# An antibody Fv against PH0637, mutation by mutation

The starting design is an antibody Fv whose VH and VL both rest on a patch of loops and helices of the UPF0111 protein PH0637 from Pyrococcus horikoshii. Every structure and binding outcome here is a computed prediction, and none is measured.

Target: MIKMQVWKKLFAKSPFKPLIRHAEVVVQTVETLEKALDSWARGDYENMKEYAKKVDDLEDIADKIKSELRDSITSKLLMPVQRTDILEYLHMQDKIADAAEDTAKWLLIKRNLDSIPNDIKDIILKMGKESIKAAKLVYEAIKQLDNVLESGFAEKEIKKEYKIIKQIEEVESKIDGLDSKLMEIVFTSELDWKDGLYILNIARTLSNISDKAKDTAERIRVLMNK

Starting design: VH: QVQLVQSGAEVKKPGASVKVSCETSGYTFTDYGISWVRQAPGHGLEWMGWISAYHKRTNYAQKLQGRVTMTTDTSTSTAYMELRSLRSDDTAVYYCARTSYKEEDMVRFDYWGQGTLVTVSS VL: DIQMTQSPSSVSASVGDRVTITCRASLRISDYLAWFQHKPGKAPKLLIYKASTLESGVPSRFSGSGSGTDFTLTISSLQPEDFATYYCQQYNYYPYTFGQGTRLEIK

Numbering runs sequentially along each chain. Binder residues are marked VH or VL, and unmarked ones belong to the target.

VL Tyr32, VL Tyr91, VL Asn92 and VL Tyr96 gather around Asn118, Asp119 and Asp122. VH His55 lies against Gly43 and Asp44, while VH Asn59 hydrogen-bonds to Asp114. From CDR-H3, VH Tyr101 rests on Arg42 and VH Glu103 forms a salt bridge with Lys129.

## VH Met106 to Asn and VL Tyr96 to Gln

How should this pair compare with the starting design?

Predicted binding is comparable. VH Met106 lies against Ala41, Lys121 and Asp122, whereas asparagine only grazes Asp122. VL Gln96 gives up the tyrosine's hydrogen bond to Asn118. New CDR-H2 contacts with Arg42, Gly43 and Asn47 may offset these losses. The start remains the working design.

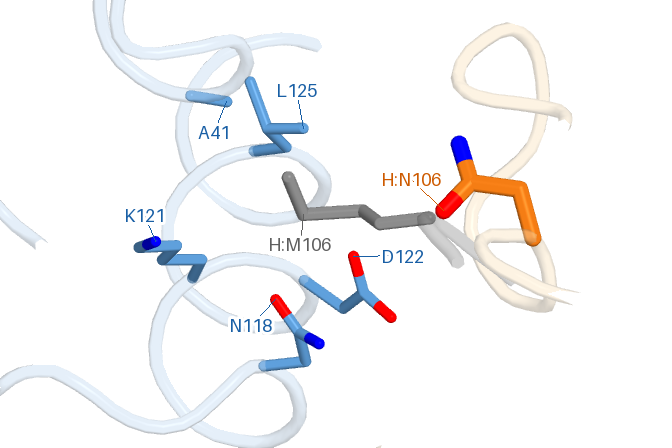
VH Met106 to Asn, with the old side chain gray, the new one orange, and target residues including Ala41, Lys121 and Asp122 blue. These views use one predicted model apiece and draw its polar contacts as dashes; the text follows the consensus of the predictions, so the two can differ.

## VL Ser30 to Tyr

Does this mutation make a stronger binder, a weaker one, or no difference?

The prediction is a far weaker binder. The small CDR-L1 serine sits against Asp119, and with tyrosine the Fv has no reliable placement. The ring may be too bulky here, though there are no dependable new contacts to confirm it. Serine stays.

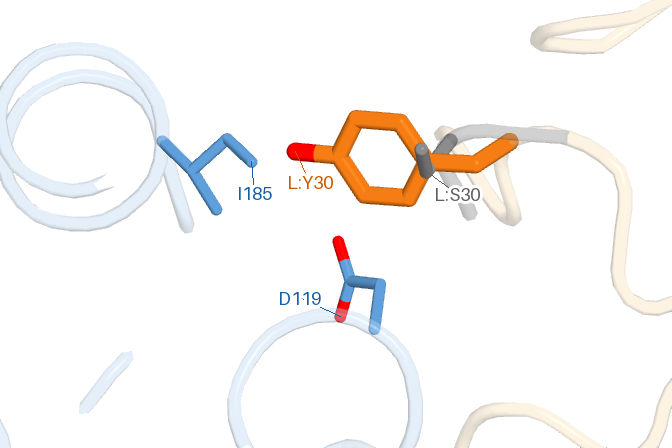
VL Ser30 to Tyr, with target Asp119 and Ile185.

## VL Asn92 to His

Is this candidate expected to keep, gain or lose binding?

It is expected to lose a great deal. VL Asn92, in CDR-L3, hydrogen-bonds to the backbone of Asn118 and Asp119 and to the Asp119 side chain. With histidine, the complex cannot be modelled with confidence. The larger ring probably cannot reproduce the amide's bonding geometry, and asparagine is retained.

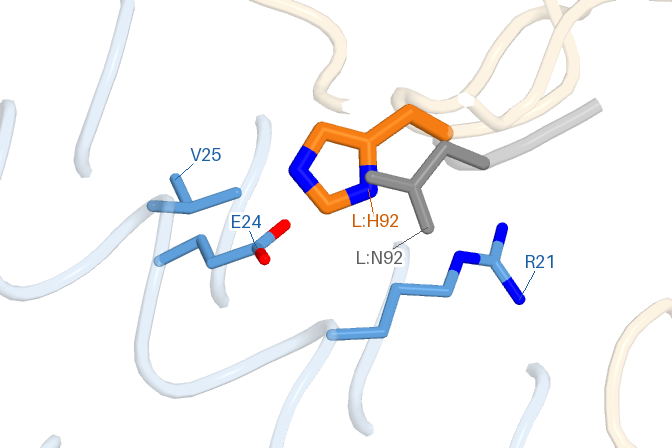
VL Asn92 to His, with the old binder laid onto the new pose and target Arg21, Glu24 and Val25 drawn.

## VH Glu104 to Gly and VL Leu27 to Gln

How do these mutations fare against the working design?

Predicted binding improves. VH Glu104 brushes Asp122 and Lys126, and glycine keeps only the faint Asp122 contact. VL Leu27 rests against Glu190, which glutamine touches more lightly.

These contacts do not explain the gain. Removing a negative charge near Asp122 might help, as might a polar neighbor for Glu190, but neither mutation is tested alone. Both enter the working design.

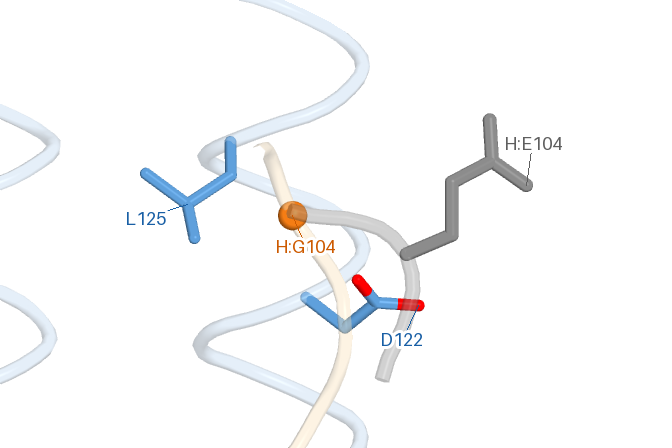
VH Glu104 to Gly, with the old binder laid onto the new pose beside target Asp122 and Leu125.

## VH Glu103 to Tyr

Stronger, weaker or unchanged: where does this candidate belong?

It is a stronger binder by prediction. In the working design, VH Glu103 now only skims Lys129. Tyrosine packs against Leu125 and Lys129 and hydrogen-bonds to the Leu125 backbone, while VH His55 trades a bond to Asp44 for one to the Arg42 backbone. A ring plausibly suits the leucine and the lysine's hydrocarbon stem better than a loosely held carboxylate does. Tyrosine is carried forward.

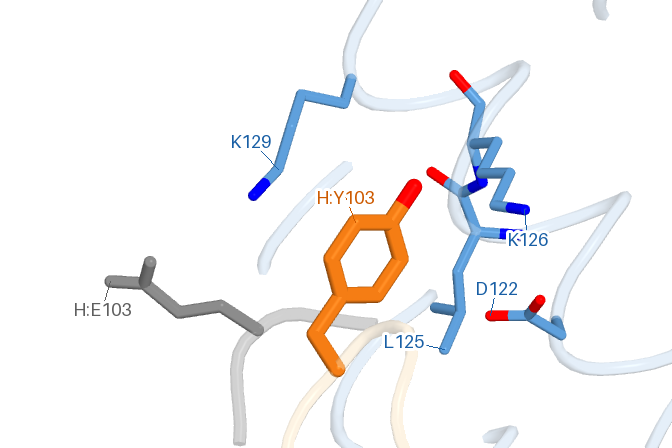
VH Glu103 to Tyr, with target Asp122, Leu125, Lys126 and Lys129.

## VL Tyr96 to Ser

Should serine here keep, gain or lose binding?

A loss is predicted. VL Tyr96 hydrogen-bonds to Asn118, whereas serine makes no lasting contact. VH Tyr103 also leaves Lys129, although new bonds form to Asp44 and Asp122.

The earlier glutamine loses the same Asn118 bond without evident cost, albeit alongside another mutation and in a different background. Serine's small size may therefore matter too. Tyrosine stays.

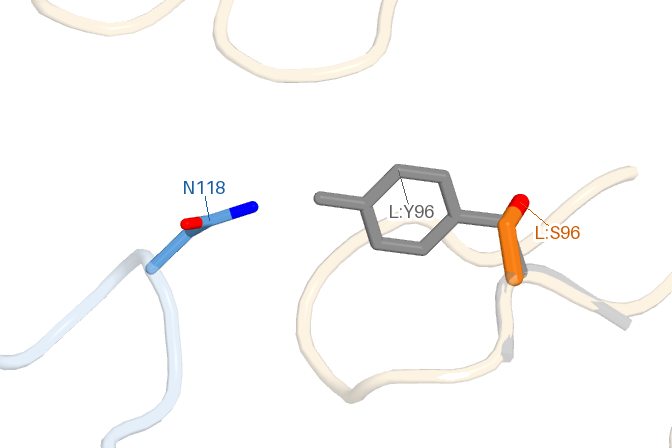
VL Tyr96 to Ser, with target Asn118.

## VH His55 to Asn

What is expected of this mutation relative to the working design?

Computed binding is comparable. Histidine bonds to the Arg42 backbone and leans on Asp44, while asparagine only brushes Gly43 and Asp44. A new hydrogen bond from the VH Asp31 backbone to Arg42 may compensate. The mutation is not adopted.

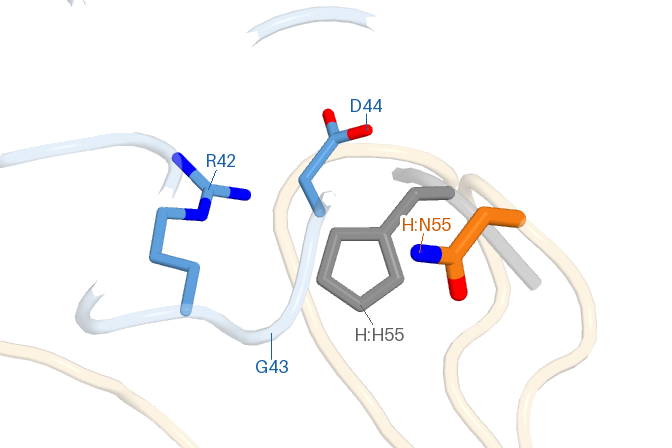
VH His55 to Asn, with target Arg42, Gly43 and Asp44.

## VH His55 to Asp

Does aspartate at the same position give a stronger, weaker or unchanged binder?

Essentially no change is predicted. Aspartate brings a negative charge close to Asp44, and the Fv shifts. VH Tyr101 leaves Arg42, VH Tyr103 leaves Lys129, and VL Tyr96 loses its bond to Asn118. VH Tyr103 instead bonds to the backbone of Asn118 and Asp119, which may balance the losses. The working design stands.

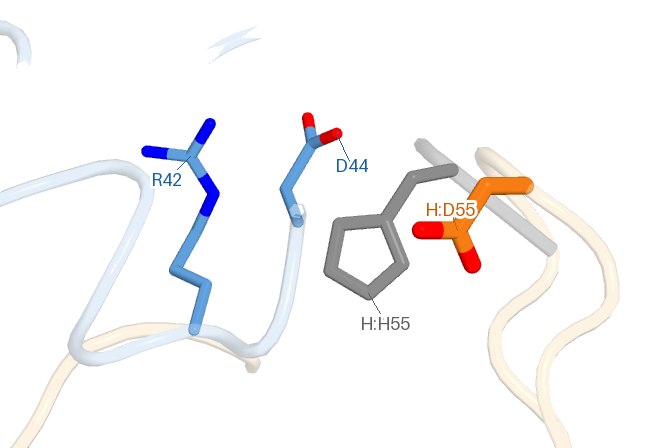
VH His55 to Asp, with target Arg42 and Asp44.

## VH His55 to Ser

With serine instead, is binding likely to be kept, gained or lost?

A slight gain is predicted. Serine still rests against Asp44 but lacks the bond to the Arg42 backbone. That bond appears dispensable, since asparagine and aspartate also forgo it without penalty. A small neutral residue may fit more easily, though the contacts offer no clear reason. Serine joins the working design.

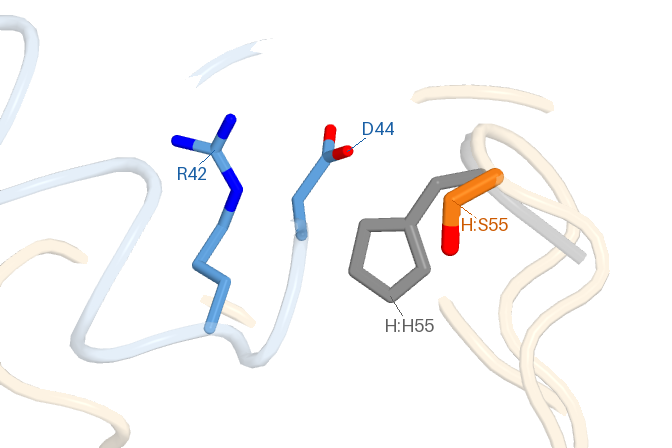
VH His55 to Ser, with target Arg42 and Asp44.

## VH Gly104 to Met

How does this candidate compare with the working design?

Its modelled binding is much the same. Glycine hardly reaches Asp122, whereas methionine lies against Lys126, and CDR-H2 adds packing on Asn47, Asn112 and Asp114. The added contact brings no clear benefit, suggesting that this position needs no large side chain. Glycine stays.

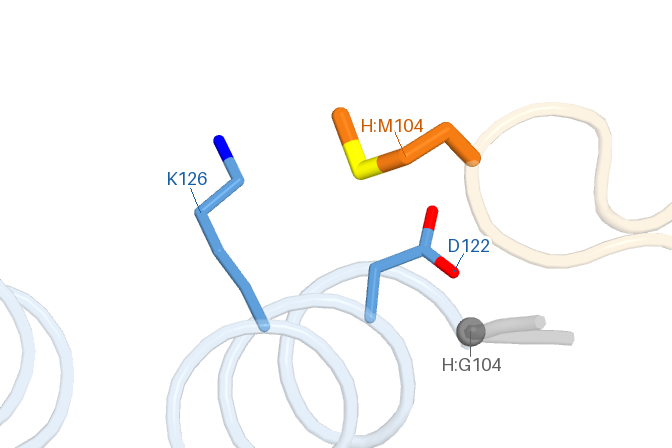
VH Gly104 to Met, with the old binder laid onto the new pose beside target Asp122 and Lys126.

## VH Arg57 to Met

Is this a stronger binder, a weaker one, or neither?

It is predicted to be weaker. In the working design, this CDR-H2 arginine forms a salt bridge with Asp114 and hydrogen-bonds to Asn112 and the Gly43 backbone. Methionine settles instead against Asp44, Tyr45 and Glu46.

The Fv shifts, gaining other CDR-H2 contacts but losing VL hydrogen bonds to Asn118 and Asp119 and the packing on Lys129. Arginine's charged tip probably helps position the whole Fv, and it is retained.

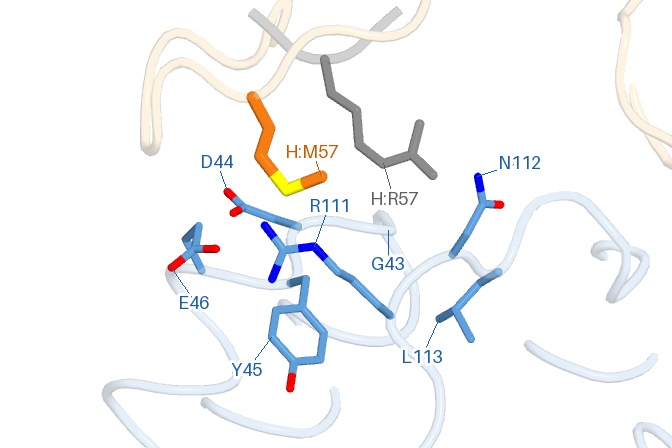
VH Arg57 to Met, with target residues including Gly43, Asp44, Tyr45, Glu46 and Asn112.

## VL Tyr93 to Met

Would this mutation keep, gain or lose binding?

It is expected to keep it. Both side chains rest on Pro117, so the proline seems to accept either an aromatic or a flexible nonpolar partner. Some VH packing on Gly43, Leu125 and Lys129 disappears without clear cost. Tyrosine stays.

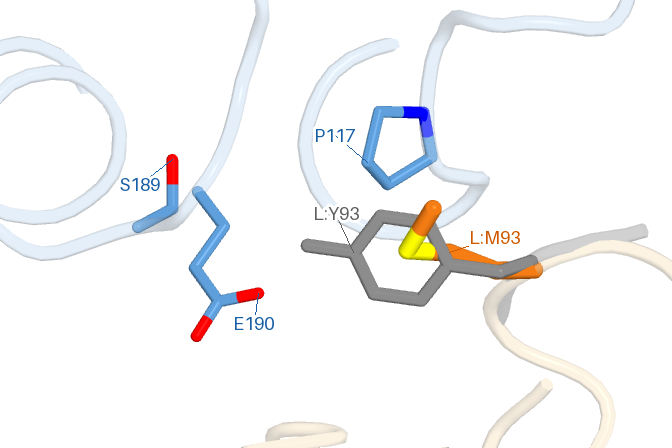
VL Tyr93 to Met, with target Pro117, Ser189 and Glu190.

## VH Met106 to Phe

What does this mutation do relative to the working design?

Predicted binding is comparable. VH Met106 no longer holds a steady target contact, while phenylalanine reaches Asn118, Asp122 and Leu125. VL Arg28 gains a salt bridge with Asp119, but VH packing on Gly43 and Lys129 is lost. These changes may cancel, and methionine remains.

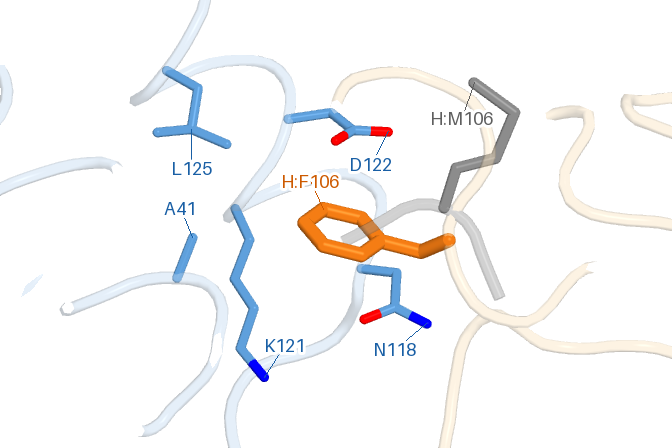
VH Met106 to Phe, with target residues including Asn118, Asp122 and Leu125.

## VH Met106 to Trp

Does tryptophan here count as stronger, weaker or unchanged?

The prediction is about unchanged. Unlike methionine, it packs against Ala41, Asn118 and Asp122 and hydrogen-bonds to Asp122. Together with the phenylalanine and paired asparagine candidates, this suggests a tolerant position where extra contact adds little. The mutation is not adopted.

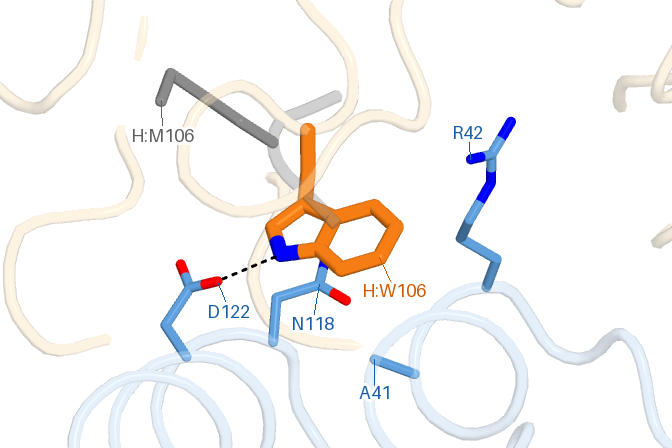
VH Met106 to Trp, with target Ala41, Arg42, Asn118 and Asp122.

## The resulting design

The best design overall carries VH His55 to Ser, VH Glu103 to Tyr, VH Glu104 to Gly and VL Leu27 to Gln. It is predicted to bind far better than the start, with moderate confidence in the modelled interface.

Final design: VH: QVQLVQSGAEVKKPGASVKVSCETSGYTFTDYGISWVRQAPGHGLEWMGWISAYSKRTNYAQKLQGRVTMTTDTSTSTAYMELRSLRSDDTAVYYCARTSYKYGDMVRFDYWGQGTLVTVSS VL: DIQMTQSPSSVSASVGDRVTITCRASQRISDYLAWFQHKPGKAPKLLIYKASTLESGVPSRFSGSGSGTDFTLTISSLQPEDFATYYCQQYNYYPYTFGQGTRLEIK

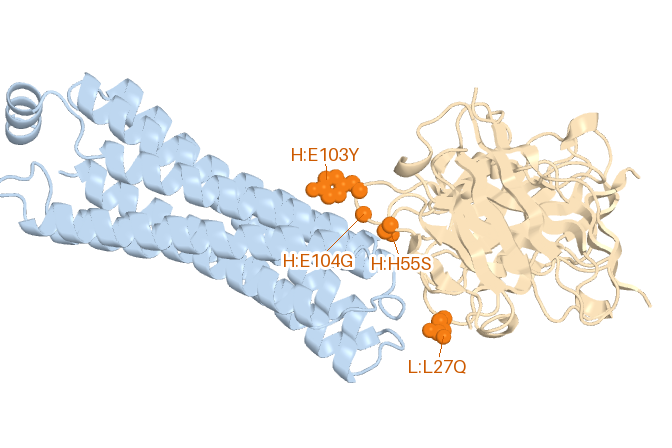
The whole final complex, with the target pale blue, the binder pale orange, and side chains that differ from the start as orange spheres.

## What this target wants from a binder

The predictions favor compact polar residues against Asn118 and Asp119, namely VL Asn92 and VL Ser30. Around them, VL Tyr96 and VL Tyr32 supply longer-reaching hydrogen bonds to Asn118 and Asp122.

On the VH side, they favor a positive charge at VH 57 facing Asp114, supported by VH Asn59, and a tyrosine at VH 103 over Leu125 and Lys129. Serine has a slight edge at VH 55. VH Gly104 and VL Gln27 are favored as a pair, although methionine serves about equally at VH 104. VH 106 and VL 93 tolerate the alternatives tried.

The predictions argue most strongly against bulky rings at VL 30 and VL 92, and also against shrinking VL Tyr96 to serine or making VH 57 nonpolar. Extra contacts alone do not reliably improve predicted binding.